Nanobody variants against a malvid homeobox-leucine zipper protein

Target, a homeobox-leucine zipper protein from malvids (possibly one domain of it): MDFQSQKLYSPKFNKKRLNQEQVRLLERSFIANKKLEPELKLQLANQLGVLPRQVAIWYQNKRARWKTQSLELDYNTLQVKLDNALSEKRRLEKDVKYLQEELRKAQEMMFAMNSTQRDYISSSPTTTKSSAA

Starting nanobody (VHH): EVQLVESGGGLVQPGGSLRLSCAASGRTSSIFAMGWFRQAPGQEREFVALILPRIGRTDYSDSAKGRFTISRDNAKNTVYLQMNSLKPEDTGVYFCAAILRPGADWSYWGQGTQVTVSS

Modelled complex:
Amino acid sequence: MDFQSQKLYSPKFNKKRLNQEQVRLLERSFIANKKLEPELKLQLANQLGVLPRQVAIWYQNKRARWKTQSLELDYNTLQVKLDNALSEKRRLEKDVKYLQEELRKAQEMMFAMNSTQRDYISSSPTTTKSSAA
Amino acid sequence: EVQLVESGGGLVQPGGSLRLSCAASGRTSSIFAMGWFRQAPGQEREFVALILPRIGRTDYSDSAKGRFTISRDNAKNTVYLQMNSLKPEDTGVYFCAAILRPGADWSYWGQGTQVTVSS
């Protein structure tokens, strides 16, 4: 096992890198089309003078970087929508509680009015006769 | 700032399973994403799986989908890769990696753990 035991490959195995021009071509291709169809892979490999697998690995790694940004944006969007929905839910719950309490008060007031009601209301509305106070 | 240590590699027969672990230390609260990459002999390092630990979102390479599962234990700052139905083409050194910002290059790497699938 060589000095760098975590690597099974010699350092020279990784020295064949894409140059700046090749990377620019790949990046333009990725911006135009995130999906690497077989025809595009062969076309790019041919243009770059590299193996189709090298193109595939580059795309896969680029997509991994791009995906983390896309996923964070999607998460933030959903979080905002959730916060808005929760706020609206809380507002409606307050309205329901308020209306339920107002209904209870009205029902209690009607019961109190009925318990003090005279027989006379059934024959004529005493409520239209506000006593001069 | 962030250190990553992989473990769990080994020799298995085709169809077998392994579970890789990646323990993160240092400024772990700054980690935006963690992932697994692998490197076979004669090949470039290739993406396998990623997870965004705060929200639990995951993504997989085509070769990993359906067979591998990435997960995280937030209490231990550890990410796992459960690898099932292993094939000889899964052989390679598996590296844990991390990034601290969306869209950044994968800049924090572990030392790698060897996975060998052979009969």

The modeled site lay mainly on helical parts of the target between Arg53 and Asn76. Residues are numbered sequentially along each chain, without an antibody numbering scheme. All structures and effects on binding were computed, and none was tested experimentally. Each variant was made from the running best, initially the starting nanobody, which had no reliable placement on the target.

The predicted outcome of Ile55Tyr was essentially no change in binding. The binder lacked a dependable pose with either side chain at this CDR2 position, so the aromatic ring could not be assigned any contact. The edit was not kept.

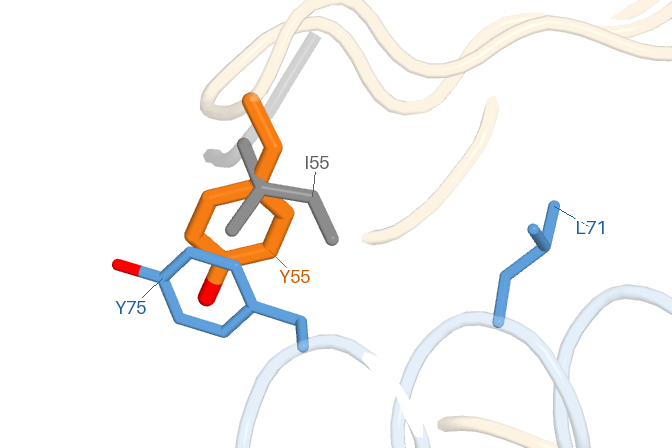
Ile55Tyr with target Leu71 and Tyr75, showing the old side chain in gray, the new one in orange and target residues in blue. Only one of the repeated predictions is pictured each time, with dashes for its possible hydrogen bonds; the text counts only contacts that most of the models share.

With Leu50Ile, predicted binding came out weaker than for the running best. The edit moved a branch closer to the CDR2 backbone, but neither design docked convincingly, so contacts could not explain the loss.

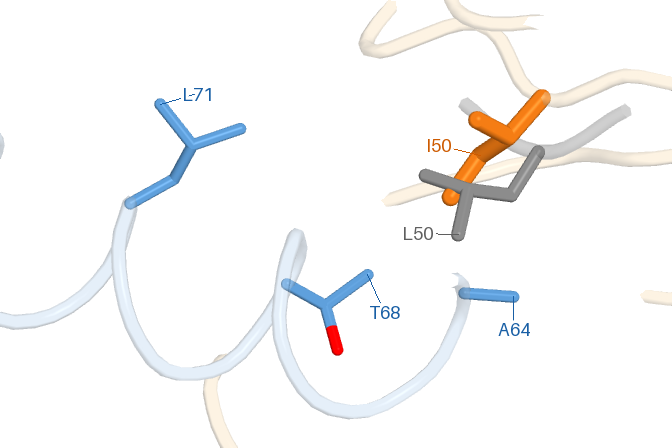
Leu50Ile with target Ala64, Thr68 and Leu71.

In the models, Gly103Ser appeared to compromise binding. The pose remained uncertain before and after. Serine may have restricted a CDR3 backbone shape available to glycine.

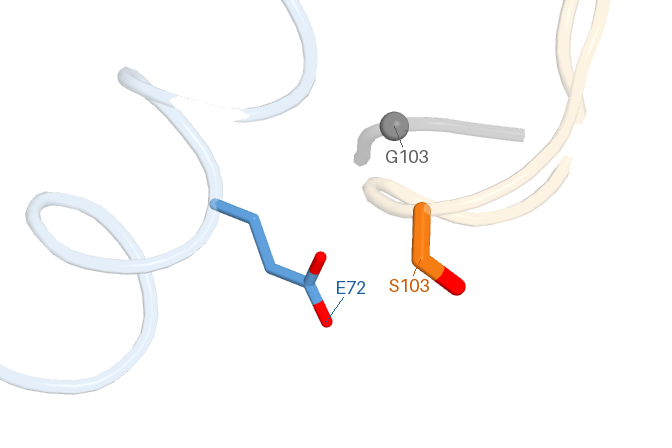
Gly103Ser with target Glu72, the old binder laid onto the new pose.

As for Asp105Glu, the binder ended up with better predicted binding. It now had a credible pose, in which Glu105 of CDR3 packed against target Arg65 and formed a salt bridge with it. Glutamate carries the same charge as aspartate on a longer side chain, and that reach probably helped it meet the arginine. This variant became the running best.

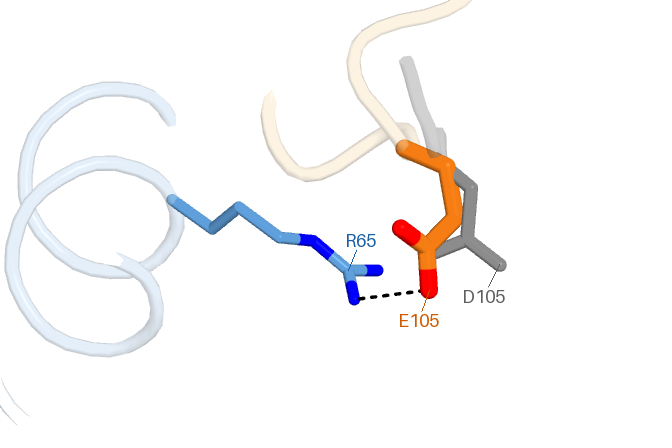
Asp105Glu with target Arg65.

Ile55Leu/Pro102Ser was predicted to be far worse. Binder Ile55 had rested against target Tyr75 and Leu78, and Pro102 in CDR3 against target Gln69 and Glu72. With both replaced, the pose became unreliable, and this variant alone could not show which edit was responsible.

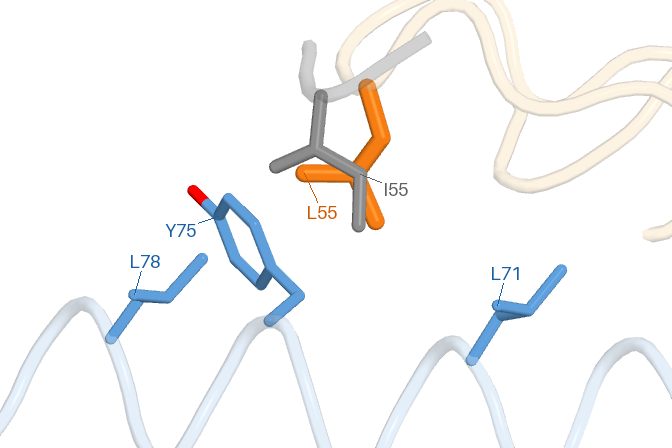
Ile55Leu with target Leu71, Tyr75 and Leu78.

The Arg54Ser variant's modeled binding fell far short of the running best. Arg54 in CDR2 had lain against target Tyr75, and without it the binder had no settled placement. Serine was presumably too short to replace a long, charged side chain against the aromatic ring.

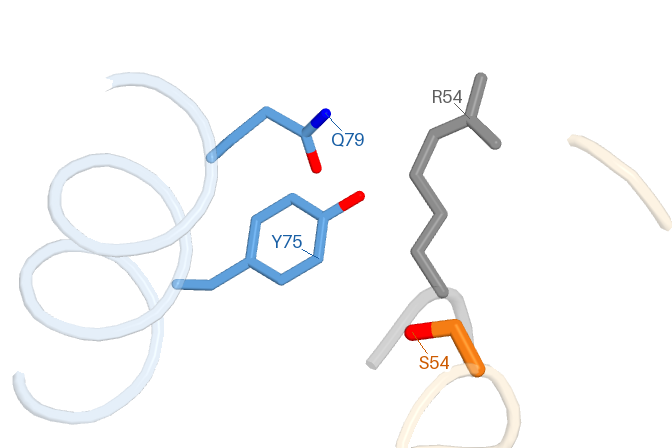
Arg54Ser with target Tyr75 and Gln79.

The computed outcome of Pro102Gly was a large loss of binding. The proline's packing against target Gln69 and Glu72 gave way to an uncertain pose. Glycine removes both a small packing surface and a backbone constraint, and either could have mattered.

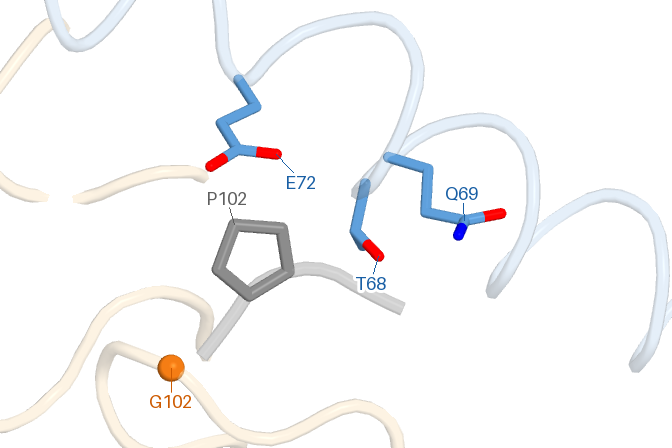
Pro102Gly with target Thr68, Gln69 and Glu72, the variant laid onto the earlier design's pose.

With Arg54Tyr, predicted binding came out much weaker than for the running best. Although tyrosine could in principle stack on target Tyr75, no dependable pose formed. Taken with the serine result, this suggested that bulk was insufficient and that arginine's charge or flexible reach mattered.

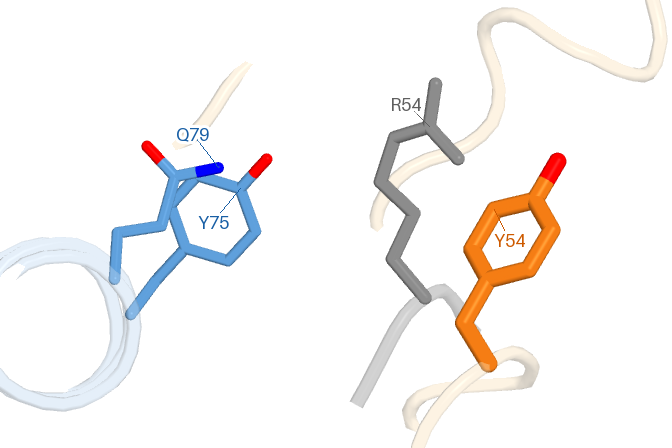
Arg54Tyr with target Tyr75 and Gln79.

Ile55Phe appeared to weaken modeled binding. Phe55 still touched target Tyr75 but lost the isoleucine's contact with Leu78, and the backbone hydrogen bond from binder Ala104 to target Arg65 also disappeared. The ring may have fitted this hydrophobic patch less well and shifted the binder enough to disturb CDR3.

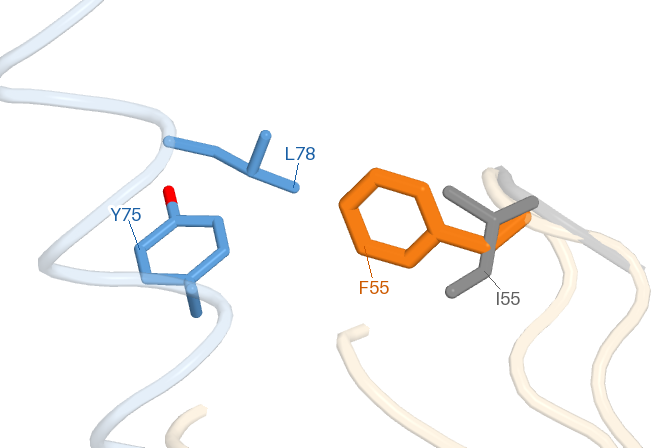
Ile55Phe with target Tyr75 and Leu78, the old binder laid onto the new pose.

As for Pro102Leu, predicted binding ended up far worse. Leucine offered ample nonpolar surface in place of the proline that had met target Gln69 and Glu72, yet the binder no longer docked reliably. This pointed toward proline's shape or rigidity as the useful property.

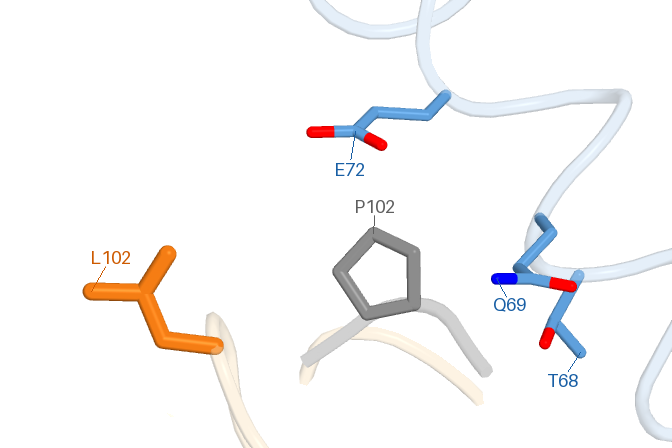
Pro102Leu with target Thr68, Gln69 and Glu72, the variant laid onto the earlier design's pose.

For Pro102Ser alone, the prediction was much worse binding. A small polar residue also failed to preserve the pose against target Gln69 and Glu72. This edit was therefore enough to account for the earlier loss with Ile55Leu/Pro102Ser, leaving the effect of Ile55Leu unknown.

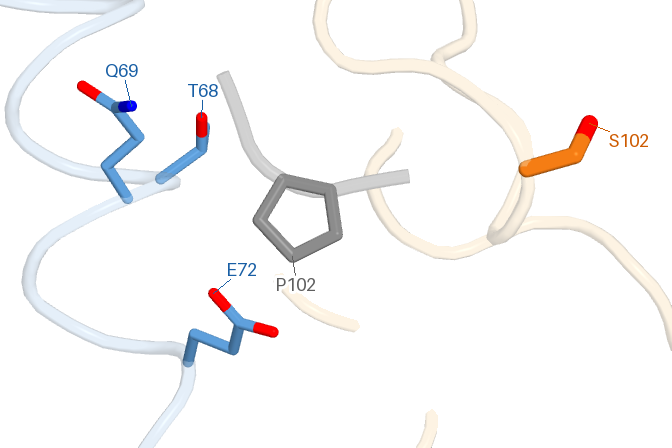
Pro102Ser with target Thr68, Gln69 and Glu72, the variant laid onto the earlier design's pose.

The Ile55Gln/Pro102Gln variant greatly underperformed the running best in predicted binding. Polar amides replaced the binder's nonpolar contacts with target Tyr75 and Leu78 and with Gln69 and Glu72, and no convincing pose remained. The loss fitted the sensitivity of position 102, though neither edit was isolated.

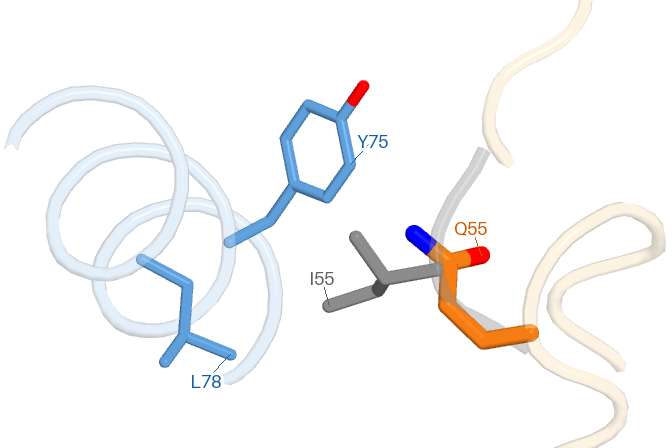
Ile55Gln with target Tyr75 and Leu78.

The expected outcome of Pro102Asp/Gly103Tyr was a large loss of binding. The backbone of binder Gly103 had hydrogen-bonded to target Arg65 and Thr68, next to the proline's contacts, and the variant had no stable placement. Aspartate may have been repelled by target Glu72, or tyrosine may have crowded a close backbone approach. The two effects could not be separated.

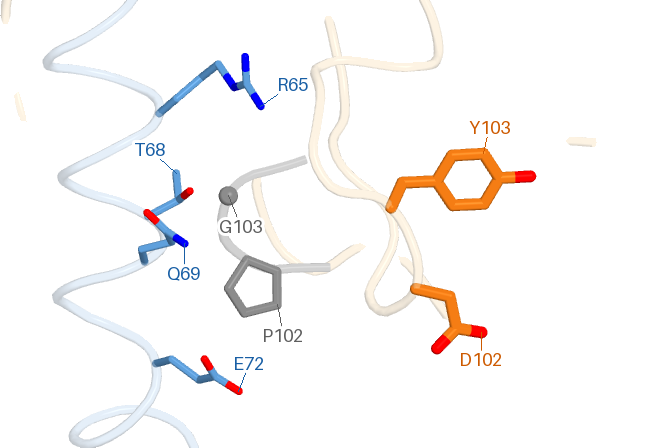
Pro102Asp/Gly103Tyr with target Arg65, Thr68, Gln69 and Glu72, the variant laid onto the earlier design's pose.

With Pro53Thr, predicted binding came out stronger than for the running best. Neither residue at this CDR2 position made a lasting target contact, but the surrounding interface changed. Binder Leu52 gained packing on target Glu72, while binder Arg54 and Asp59 gained salt bridges to target Glu72 and Arg63, respectively. Salt bridges from binder Arg57 to target Asp74 and from binder Asp62 to target Arg63 were lost, as was the contact of Pro102 with Glu72. Removing the proline probably let CDR2 settle differently. The edit was carried forward alongside Asp105Glu.

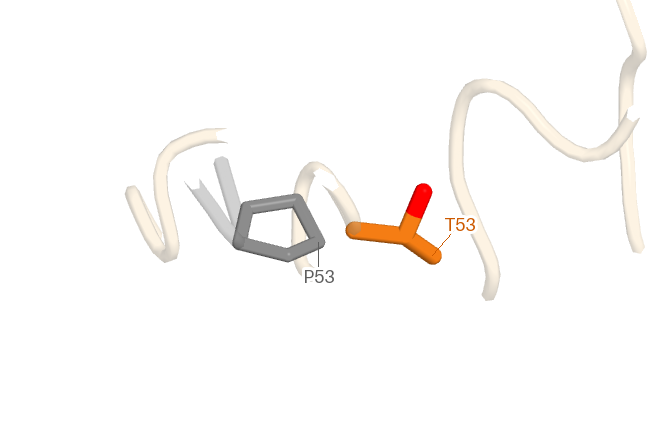
Pro53Thr, with no target residue close enough to be drawn.

In the models, Leu50Phe/Ile99Leu appeared to boost binding. Binder Leu50 had touched only target Ala64, whereas Phe50 spread across Ala64, Lys67, Thr68 and Leu71. In CDR3, Leu99 only grazed target Thr68, on which the isoleucine had packed. Binder Trp106 gained packing on target Arg65, and Asp59 lost its salt bridge to target Arg63. The ring's wider coverage of the helix was a plausible source of the gain, but neither edit was tried alone. Both joined the running best.

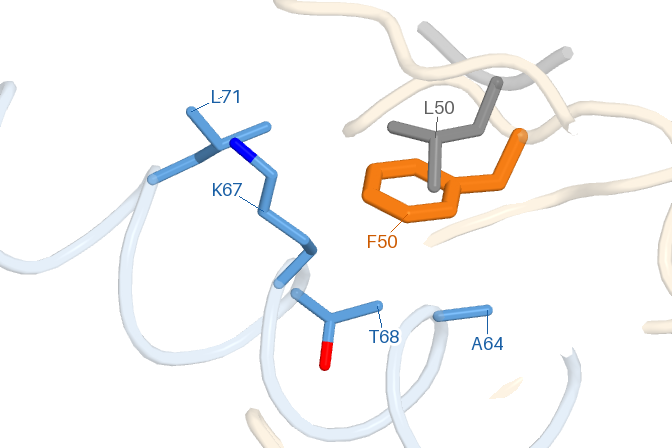
Leu50Phe with target Ala64, Lys67, Thr68 and Leu71.

As for Phe32Asp/Trp106Gln, the binder ended up with far poorer predicted binding and a different pose. Phe32 in CDR1 had packed on target Thr68 and Glu72, and Trp106 on target Arg65. Asp32 instead touched and hydrogen-bonded to target Trp66, while Gln106 found no consistent partner. Losing two aromatic surfaces likely undermined the original placement, though their separate contributions were unknown.

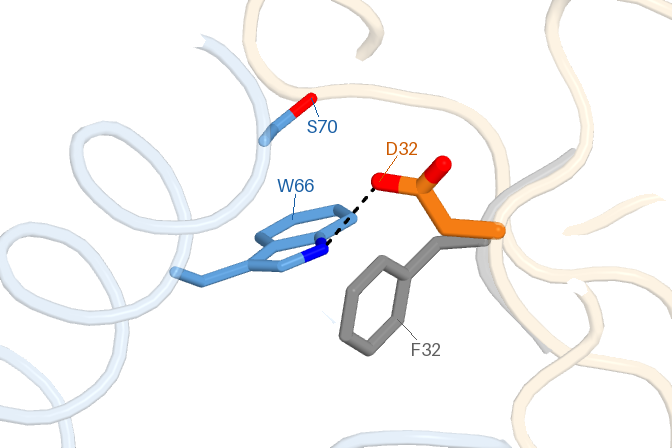
Phe32Asp with target Trp66 and Ser70, the old binder laid onto the new pose.

For Met34Glu, the prediction was little or no difference in binding. Neither side chain at this CDR1 position stayed in contact with the target. Because this position usually points into a nanobody's core, a charge there could still harm folding. The edit was not kept.

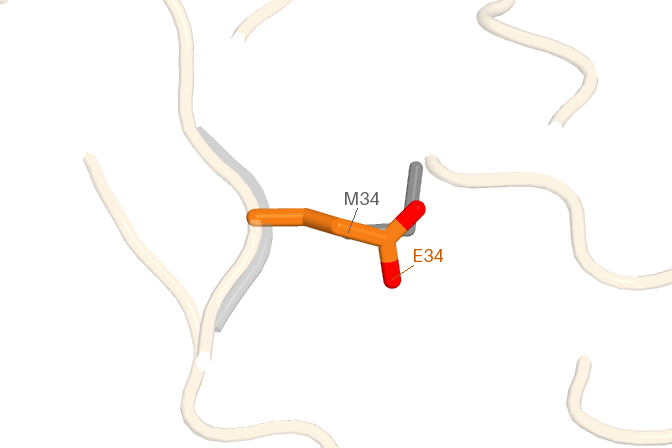
Met34Glu, with no target residue close enough to be drawn.

The Asp59Lys variant's computed binding fell far below the running best. Asp59 in CDR2 had packed against target Lys67, and reversing its charge left the pose unresolved. Repulsion from target Lys67 and nearby Arg63 was a likely cause.

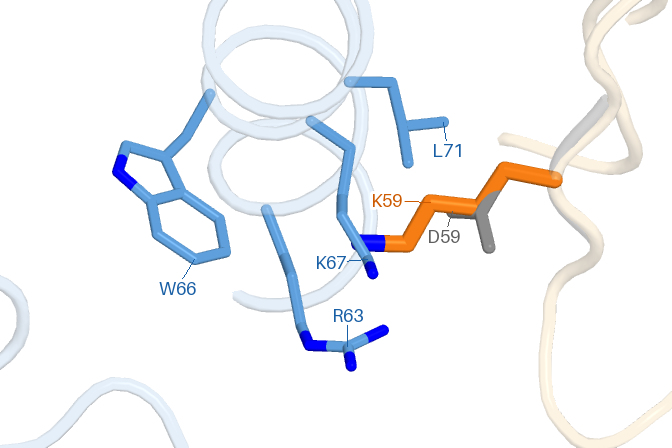
Asp59Lys with target Arg63, Trp66, Lys67 and Leu71, the variant laid onto the earlier design's pose.

The best design overall carried Leu50Phe/Pro53Thr/Ile99Leu/Asp105Glu. Its predicted binding was far better than that of the start, with moderate confidence in the modeled interface.

Final sequence: EVQLVESGGGLVQPGGSLRLSCAASGRTSSIFAMGWFRQAPGQEREFVAFILTRIGRTDYSDSAKGRFTISRDNAKNTVYLQMNSLKPEDTGVYFCAALLRPGAEWSYWGQGTQVTVSS

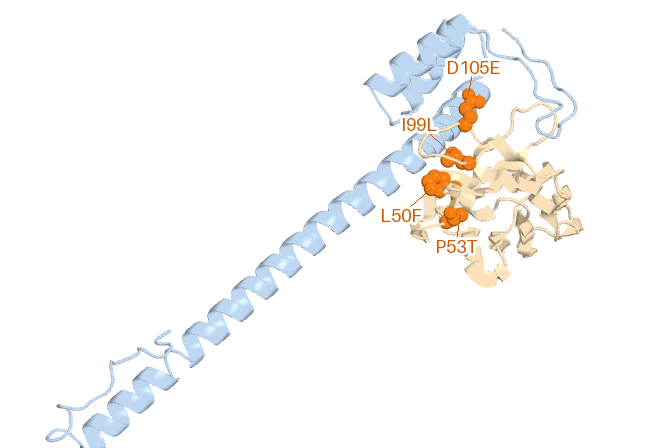
The final complex, with the target in pale blue, the binder in pale orange and side chains that differ from the start as orange spheres.

The predictions favored a binder that covered the target's helical surface with nonpolar groups and matched its charges. In CDR2, this meant a broad ring at position 50 over target Ala64, Lys67, Thr68 and Leu71, with Ile55 against target Tyr75. Binder Arg54 paired with target Glu72, acidic Asp59 sat by target Lys67, and threonine was preferred to proline at 53. In CDR3, the models favored Pro102 against target Gln69, Gly103 and Ala104 making backbone hydrogen bonds, and glutamate at 105 beside target Arg65. Aromatic Phe32 and Trp106 added packing on either side of target Thr68 and Arg65's stretch of helix.

Framework residues Gln43, Arg45, Glu46, Phe47 and Ser61 also carried the modeled interface, meeting target Arg53, Ile57, Gln60, Asn61 and Ala64. They were never varied, nor was binder Arg38, which lay close to the like charge of target Arg53. The predictions argued against replacing the binder's Pro102 or Arg54, adding a side chain at 103, putting phenylalanine at 55 or a positive charge at 59, and removing both aromatics at 32 and 106.